Editing a minibinder against bacterial single-stranded DNA-binding protein

The target is a bacterial single-stranded DNA-binding protein.

Target sequence: MNEVSLSGRVMKTWDVAGDRFARISIQRDPDRLPKLDGDRFDYVTVRWIGGRDQEVPVKKGQDILVHGYLQSRDYKESLADFVDGDERILAALRAAGIDPEKVAANRATTEVVVERWRIL

Starting binder: NEEEIERRFELNEIREKLEMMFQIKKQLQDYPAGKPIINFLADIFEGKVRKLEREGANPALVRKALRLIEKLRNQ

The predicted pose of the binder on its target:
């Protein structure tokens, strides 16, 4: 069995290759084990697959309810991505002989693939 | 409040980037400009953390981010 239900606040959204993503903040129930760093929020990525046929009107600031399943994903994050495309930083990197698109870290993430959802 | 939620999220995003920067550092170790680049990026991240601190971000989360920045510089 691989089923997840959660609700939280949309903190950012983005698109990759036709899929829609959101990062959501989830306030941890005070009855559960607290975070080691003292933060009260967990942060989870959710993904809508195949979305070119249907608009997903999720926006930052909305509270949403999501039901779906967990999936791991491997991807590369370039140095350019790490600095959010800041042209001042990119220019400095290029002047130092570094191609910011070619220096990258491999990342593994676990995300929720959305099957059902609604705005709360 | 909404500002506190946003600041916590921003510090978490910075922390995640800093943890991944150790992999970038390994890839840059063979470049002559590798260490100056790491120090430059560490300065950028510290500026962002200090801005959030001035805006009232949670002190424990700020300290955690600053400790990661120092580890990145000192390796």
């Amino acid at each position: 069995m691989n089923e997840v239900s959660l609700s939280g606040r949309v903190m950012k959204t983005w698109d990759v290759a036709g899929d829609r993503f959101a990062r959501i903040s989830i306030q941890r129930d005070p009855d559960r084990l607290p975070k080691l760093d003292g933060d009260r929020f967990d942060y989870v990525t959710v993904r809508w697959i195949g979305g070119r046929d249907q608009e997903v009107p999720v926006k930052k600031g909305q509270d949403i309810l999501v039901h779906g399943y967990l999936q791991s994903r491997d991807y590369k994050e370039s140095l350019a991505d790490f600095v959010d495309g800041d042209e001042r930083i990119l220019a400095a990197l290029r002047a130092a002989g570094i191609d910011p698109e070619k220096v990258a870290a491999n990342r593994a993430t676990t995300e929720v693939v959305v099957e059902r959802w609604r705005i709360l | 409040n909404e500002e506190e939620i946003e600041r916590r999220f921003e510090l978490n995003e910075i922390r995640e980037k800093l943890e991944m920067m150790f992999q970038i550092k390994k890839q840059l170790q063979d470049y002559p400009a590798g260490k100056p680049i790491i120090n430059f990026l560490a300065d950028i991240f510290e500026g962002k953390v200090r801005k959030l601190e001035r805006e009232g971000a949670n002190p424990a989360l700020v300290r955690k981010a600053l400790r990661l920045i120092e580890k990145l510089r000192n390796q």

All structures and binding changes described here are computed predictions, not experimental observations.

The first candidate carries the binder edit N12H, and predicted affinity is about the same as for the starting design. Histidine keeps the asparagine's contact with target Y43 and adds a hydrogen bond to target R23. Further along helix 1, however, binder E16 loses its salt bridge to target R107, which may offset the gain. The starting design remains the current lead.

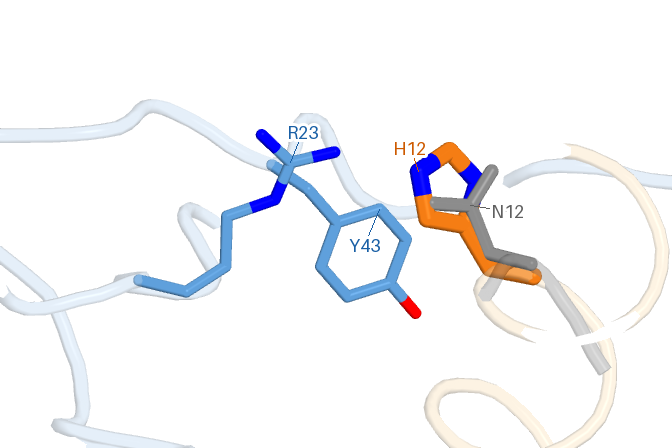
N12H beside target R23 and Y43, with the old side chain in gray, the new one in orange and target residues in blue. Here and below, any dashes link polar atoms that lie close in one sampled model; only those that persist from model to model count as bonds in the text.

Q23N also leaves computed binding essentially unchanged. The glutamine, on helix 1, rests against target A105 and hydrogen-bonds to the backbone of target N106, whereas the shorter asparagine only grazes A105. That hydrogen bond therefore looks dispensable. The edit is not kept.

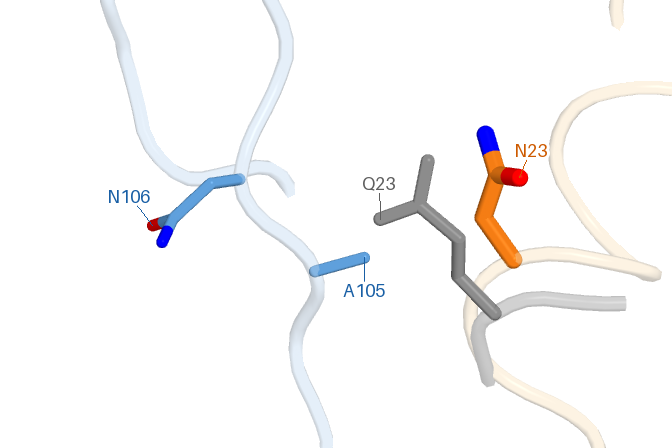
Q23N with target A105 and N106.

E4D/F40Y/K64R is predicted to improve binding. On helix 1, shortening E4 removes its salt bridge to target R40. On helix 2, Y40 stays against target I89 and trades contact with target A92 for a hydrogen bond to target R88. On helix 3, where lysine touched target D37, arginine forms a salt bridge with D39 in the same acidic loop. Either new polar contact could contribute, but the edits arrive together and none can take the credit alone. This candidate becomes the current lead.

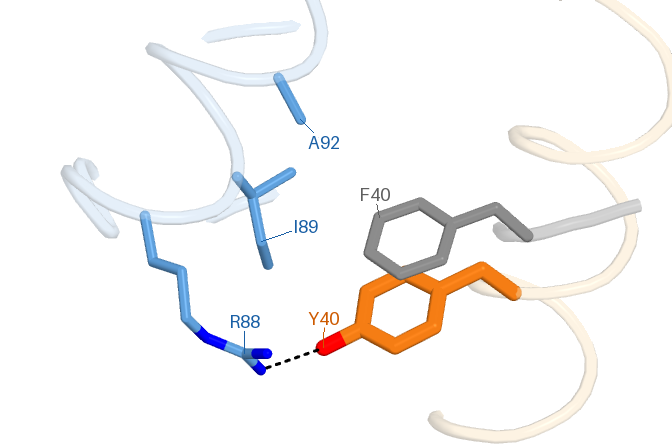
F40Y with target R88, I89 and A92.

Adding M20R makes no appreciable difference to predicted affinity. The helix 1 methionine lies against target Y75, A105 and R107. Arginine forms a salt bridge with target E77 but also puts its positive charge beside R107, so attraction and repulsion may roughly cancel. Methionine stays.

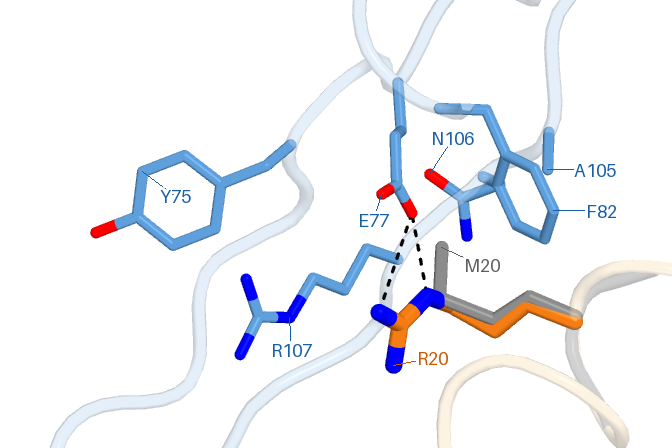
M20R among target Y75, E77, A105 and R107.

With R8E/E13K/R63N, computed binding goes down sharply. E8 gives up a hydrogen bond to the backbone of target G38, though it turns a like-charge encounter with target R40 into a salt bridge. Reversing the charge at binder position 13 breaks the salt bridge to target K12, and position 63 has no stable contact before or after. Losing the K12 pairing is a plausible cause, but its effect cannot be separated from the others. All three edits are dropped.

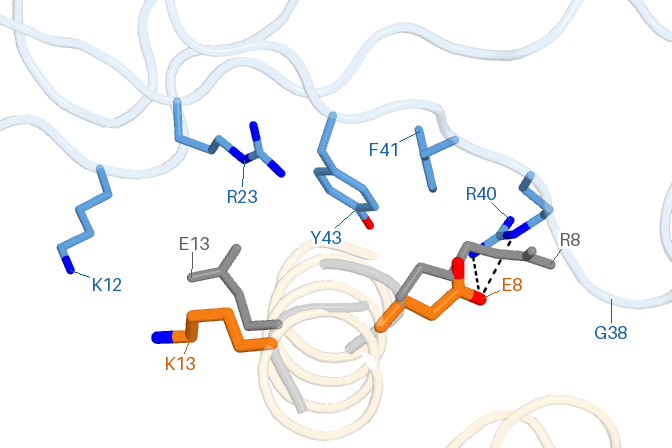
R8E and E13K with target K12, G38, R40 and F41.

R8E/Q23F/I24V is predicted to impair binding. E8 again pairs with target R40, and F23 keeps contact with target A105 while losing the backbone hydrogen bond. Binder I24 sits among target F82, V103, A104 and A105, and the smaller valine loses that packing, merely brushing target L79. Since Q23N shed the same hydrogen bond harmlessly, an underfilled hydrophobic site or the loss of binder R8 seems the likelier explanation. The current lead stands.

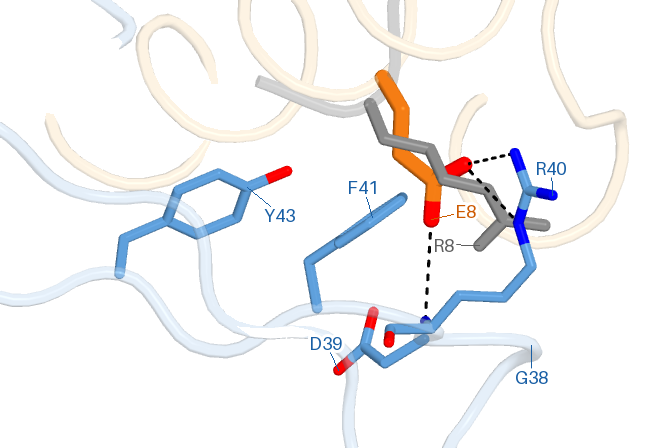
R8E near target G38, D39, R40 and F41.

Predicted affinity is far lower for E6Q/K17Y/Q23L. Q6 loses the salt bridge to target K60 and touches target M11 instead. Y17 lies against target E77 and F82 but cannot pair with E77 as lysine did, and L23 makes no lasting contact. The binder also sits differently on the target, so these contact changes may partly follow from the shift, and no single edit can be blamed. The candidate is set aside.

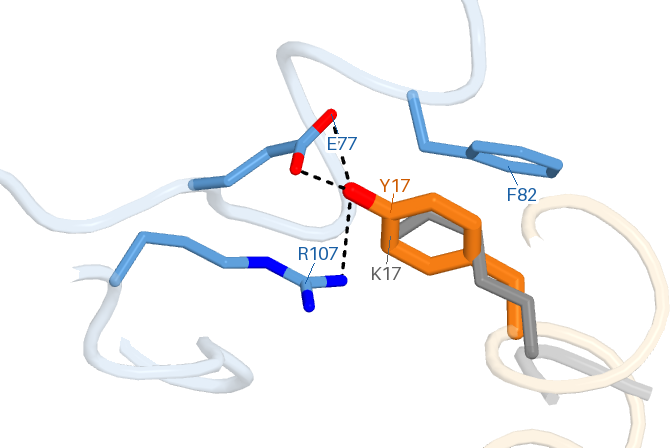
K17Y with target E77, F82 and R107, the old binder superimposed on the new pose.

K17W/Y31L/I37Y likewise sends computed binding steeply down. W17 keeps contact with target F82 but loses the salt bridge to target E77. L31, in the binder loop after helix 1, still meets target I98, and Y37 on helix 2 touches target A92 as well as L93. Elsewhere, binder Y40 leaves target I89 and binder R64 leaves target D39. The larger rings may disturb the fit, although the contacts do not clearly account for so large a drop. None of these edits is retained.

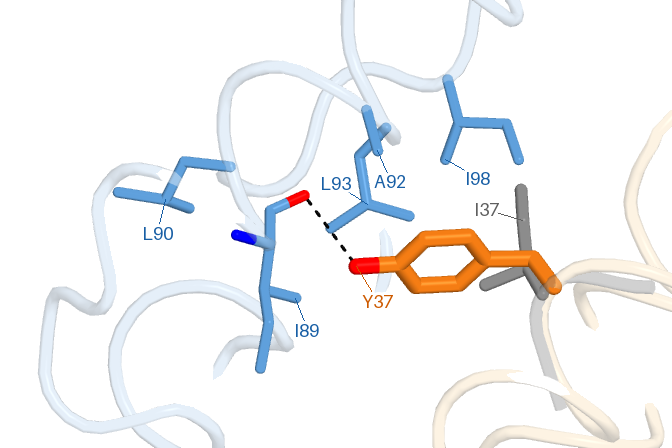
I37Y among target I89, A92, L93 and I98.

K17Q alone leaves predicted affinity about level, and lysine is retained. Glutamine still touches target F82 but has no salt bridge to target E77, while binder R8 takes over from binder R64 as the partner of target D39. The E77 pairing thus appears optional, suggesting that the two preceding candidates suffer from aromatic bulk at position 17 or from their other edits.

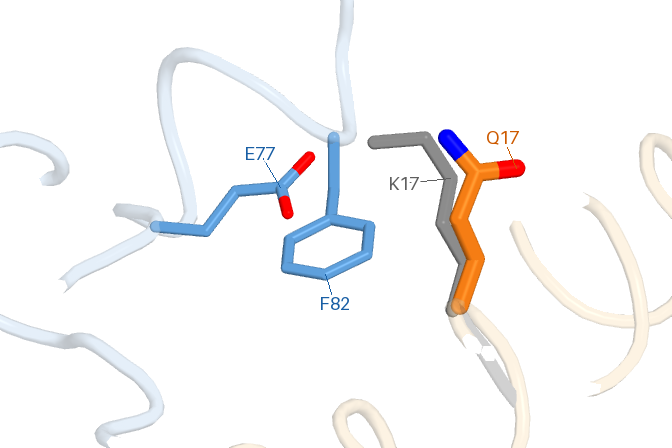
K17Q with target E77 and F82.

With I5R, computed binding goes up. The isoleucine, near the start of helix 1, touches target M11. Arginine instead lies along target R9 and F41 and hydrogen-bonds to target S25. Its long side chain offers both a packing surface and a polar tip, which apparently outweigh the nearby positive charge of R9. The gain belongs to this single edit, which joins E4D/F40Y/K64R in the current lead.

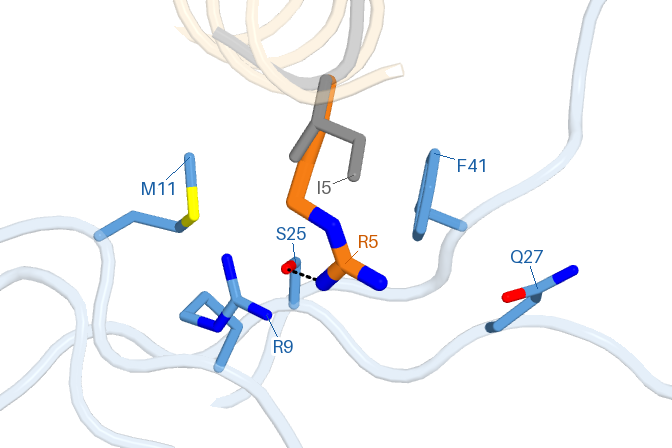
I5R with target R9, M11, S25 and F41.

N12H/M20R/Q27I is predicted to bind about as well as that lead. H12 again hydrogen-bonds to target R23, and R20 again pairs with target E77 next to target R107. I27 exchanges a hydrogen bond to the backbone of target A104 for contact with target A105, and binder I24 loses its hold on target V103 and A104. Gains and losses seem to balance, and the edits are not carried forward.

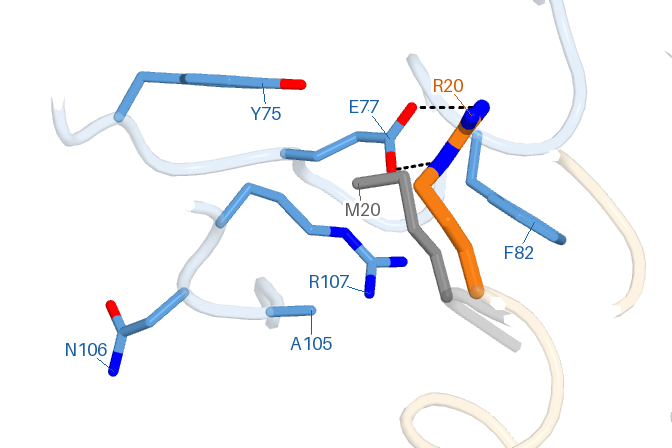
M20R beside target Y75, E77, N106 and R107.

A33V has little effect on computed binding. Alanine on helix 2 only skims target A96 and I98, while valine settles against A96. A little more hydrophobic contact here seems to add nothing useful, so the current lead keeps alanine.

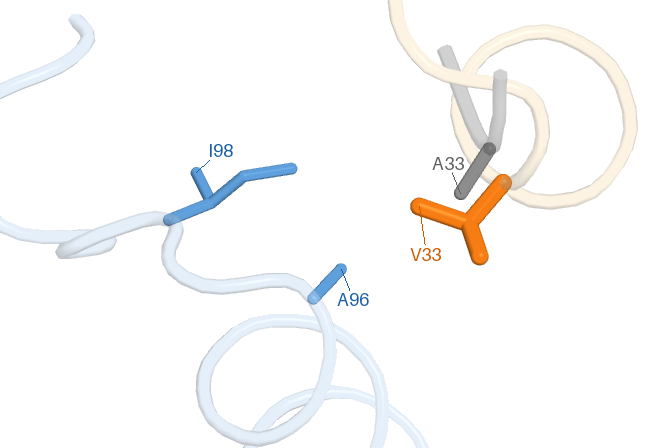
A33V with target A96 and I98.

Predicted affinity also holds steady with Y40I. In the current lead, tyrosine touches target I89 but no longer shows the hydrogen bond to target R88, and isoleucine makes no persistent contact. The tyrosine appears unnecessary in this background, which cautions against crediting it for the earlier three-edit gain. Y40 nonetheless stays, as the replacement offers no advantage.

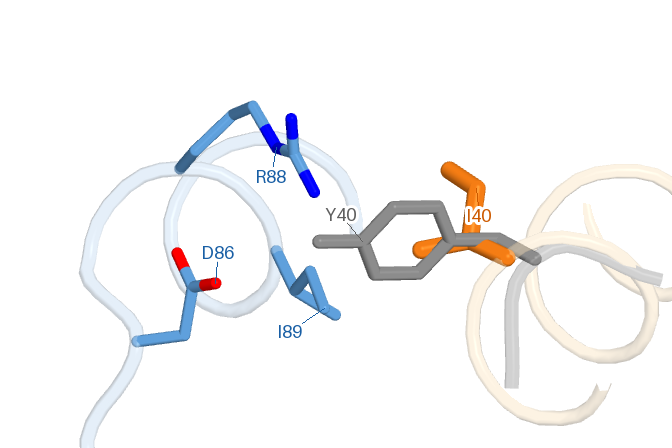
Y40I near target D86, R88 and I89.

F45M is predicted neither to improve nor to impair binding noticeably. The helix 2 phenylalanine meets target F82, and methionine lets that contact go. Binder K17 and M21 also cover F82, which may explain the tolerance. The edit is not adopted.

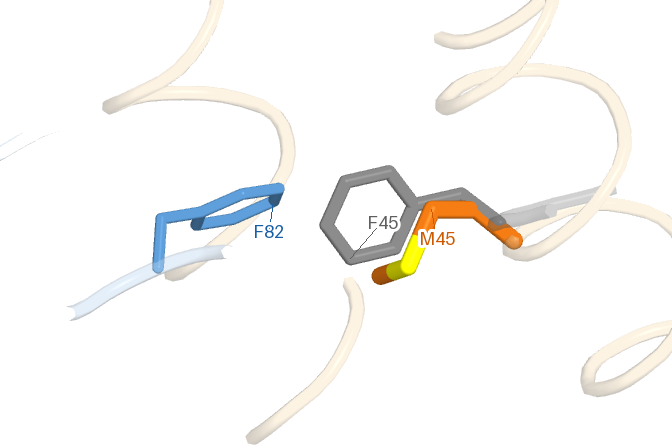
F45M with target F82.

For R8Y/E16Q/L28F, predicted affinity is lower. Y8 still lies against target R40 and F41 but loses the hydrogen bond to the backbone of target G38. Neutral Q16 forfeits the salt bridges to target R23 and R107, while F28 keeps leucine's target neighbours, L79, I98 and V103. Removing an acid from between arginines is a reasonable suspect, though the loss of R8 or the extra bulk at position 28 could also matter. The current lead is unchanged.

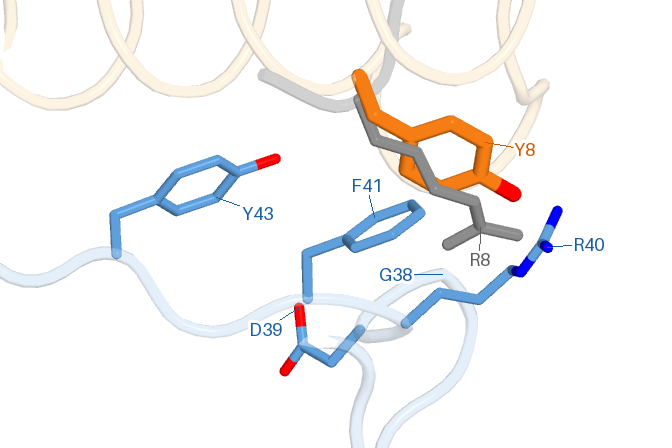
R8Y near target G38, R40 and F41.

M20S leaves computed binding much where it is. Serine replaces methionine's packing against target Y75, A105 and R107 with hydrogen bonds to target E77 and R107 and a contact with target F82, while binder E16 loses its bridge to R107. That bridge alone therefore seems expendable, and position 20 accepts a small polar residue as well as a long one. Methionine is kept.

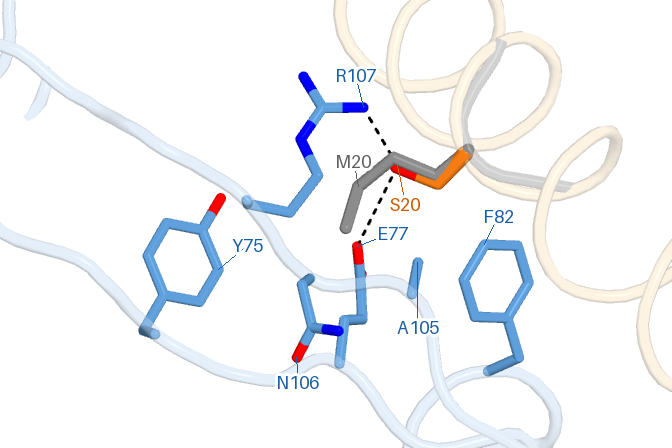
M20S among target Y75, E77, F82 and R107.

The best design overall is E4D/I5R/F40Y/K64R, with higher predicted affinity than the start and a confidently modelled interface.

Final binder: NEEDRERRFELNEIREKLEMMFQIKKQLQDYPAGKPIINYLADIFEGKVRKLEREGANPALVRRALRLIEKLRNQ

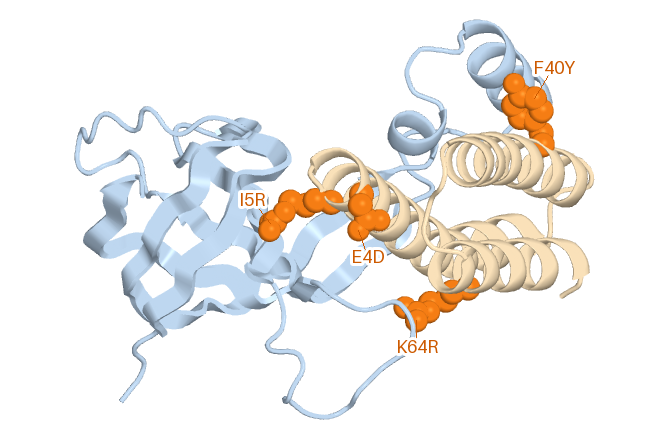
The final complex, with the target in pale blue, the binder in pale orange and the side chains of E4D/I5R/F40Y/K64R as orange spheres.

The predictions favor a binder whose helix 1 carries most of the interface. Near its start, the best-supported choice is arginine at position 5, reaching target S25 and F41, with binder F9 set among target M11, K12, R23 and Y43. Acids complement the basic surface here: binder E2, E6, E13 and E16 meet target R9, K60, K12 and R23, respectively. Further along, binder M21, I24 and L28 supply hydrophobic side chains for the patch around target L79, F82, I98 and V103. These assignments rest on modelled contacts and combined edits, and E2, F9 and M21 are never varied. D4, Y40 and R64 are favored as a set, with R64 facing the target's acidic loop.

Binder positions 12, 20, 23, 33, 40 and 45 tolerate the single edits tried, and position 17 accepts lysine or glutamine, so a contact gained or lost need not change predicted affinity. The predictions argue against replacing R8, removing the acids at 6, 13 or 16, shrinking I24, or placing large aromatics at 17, with the caveat that each of these appears only alongside other edits.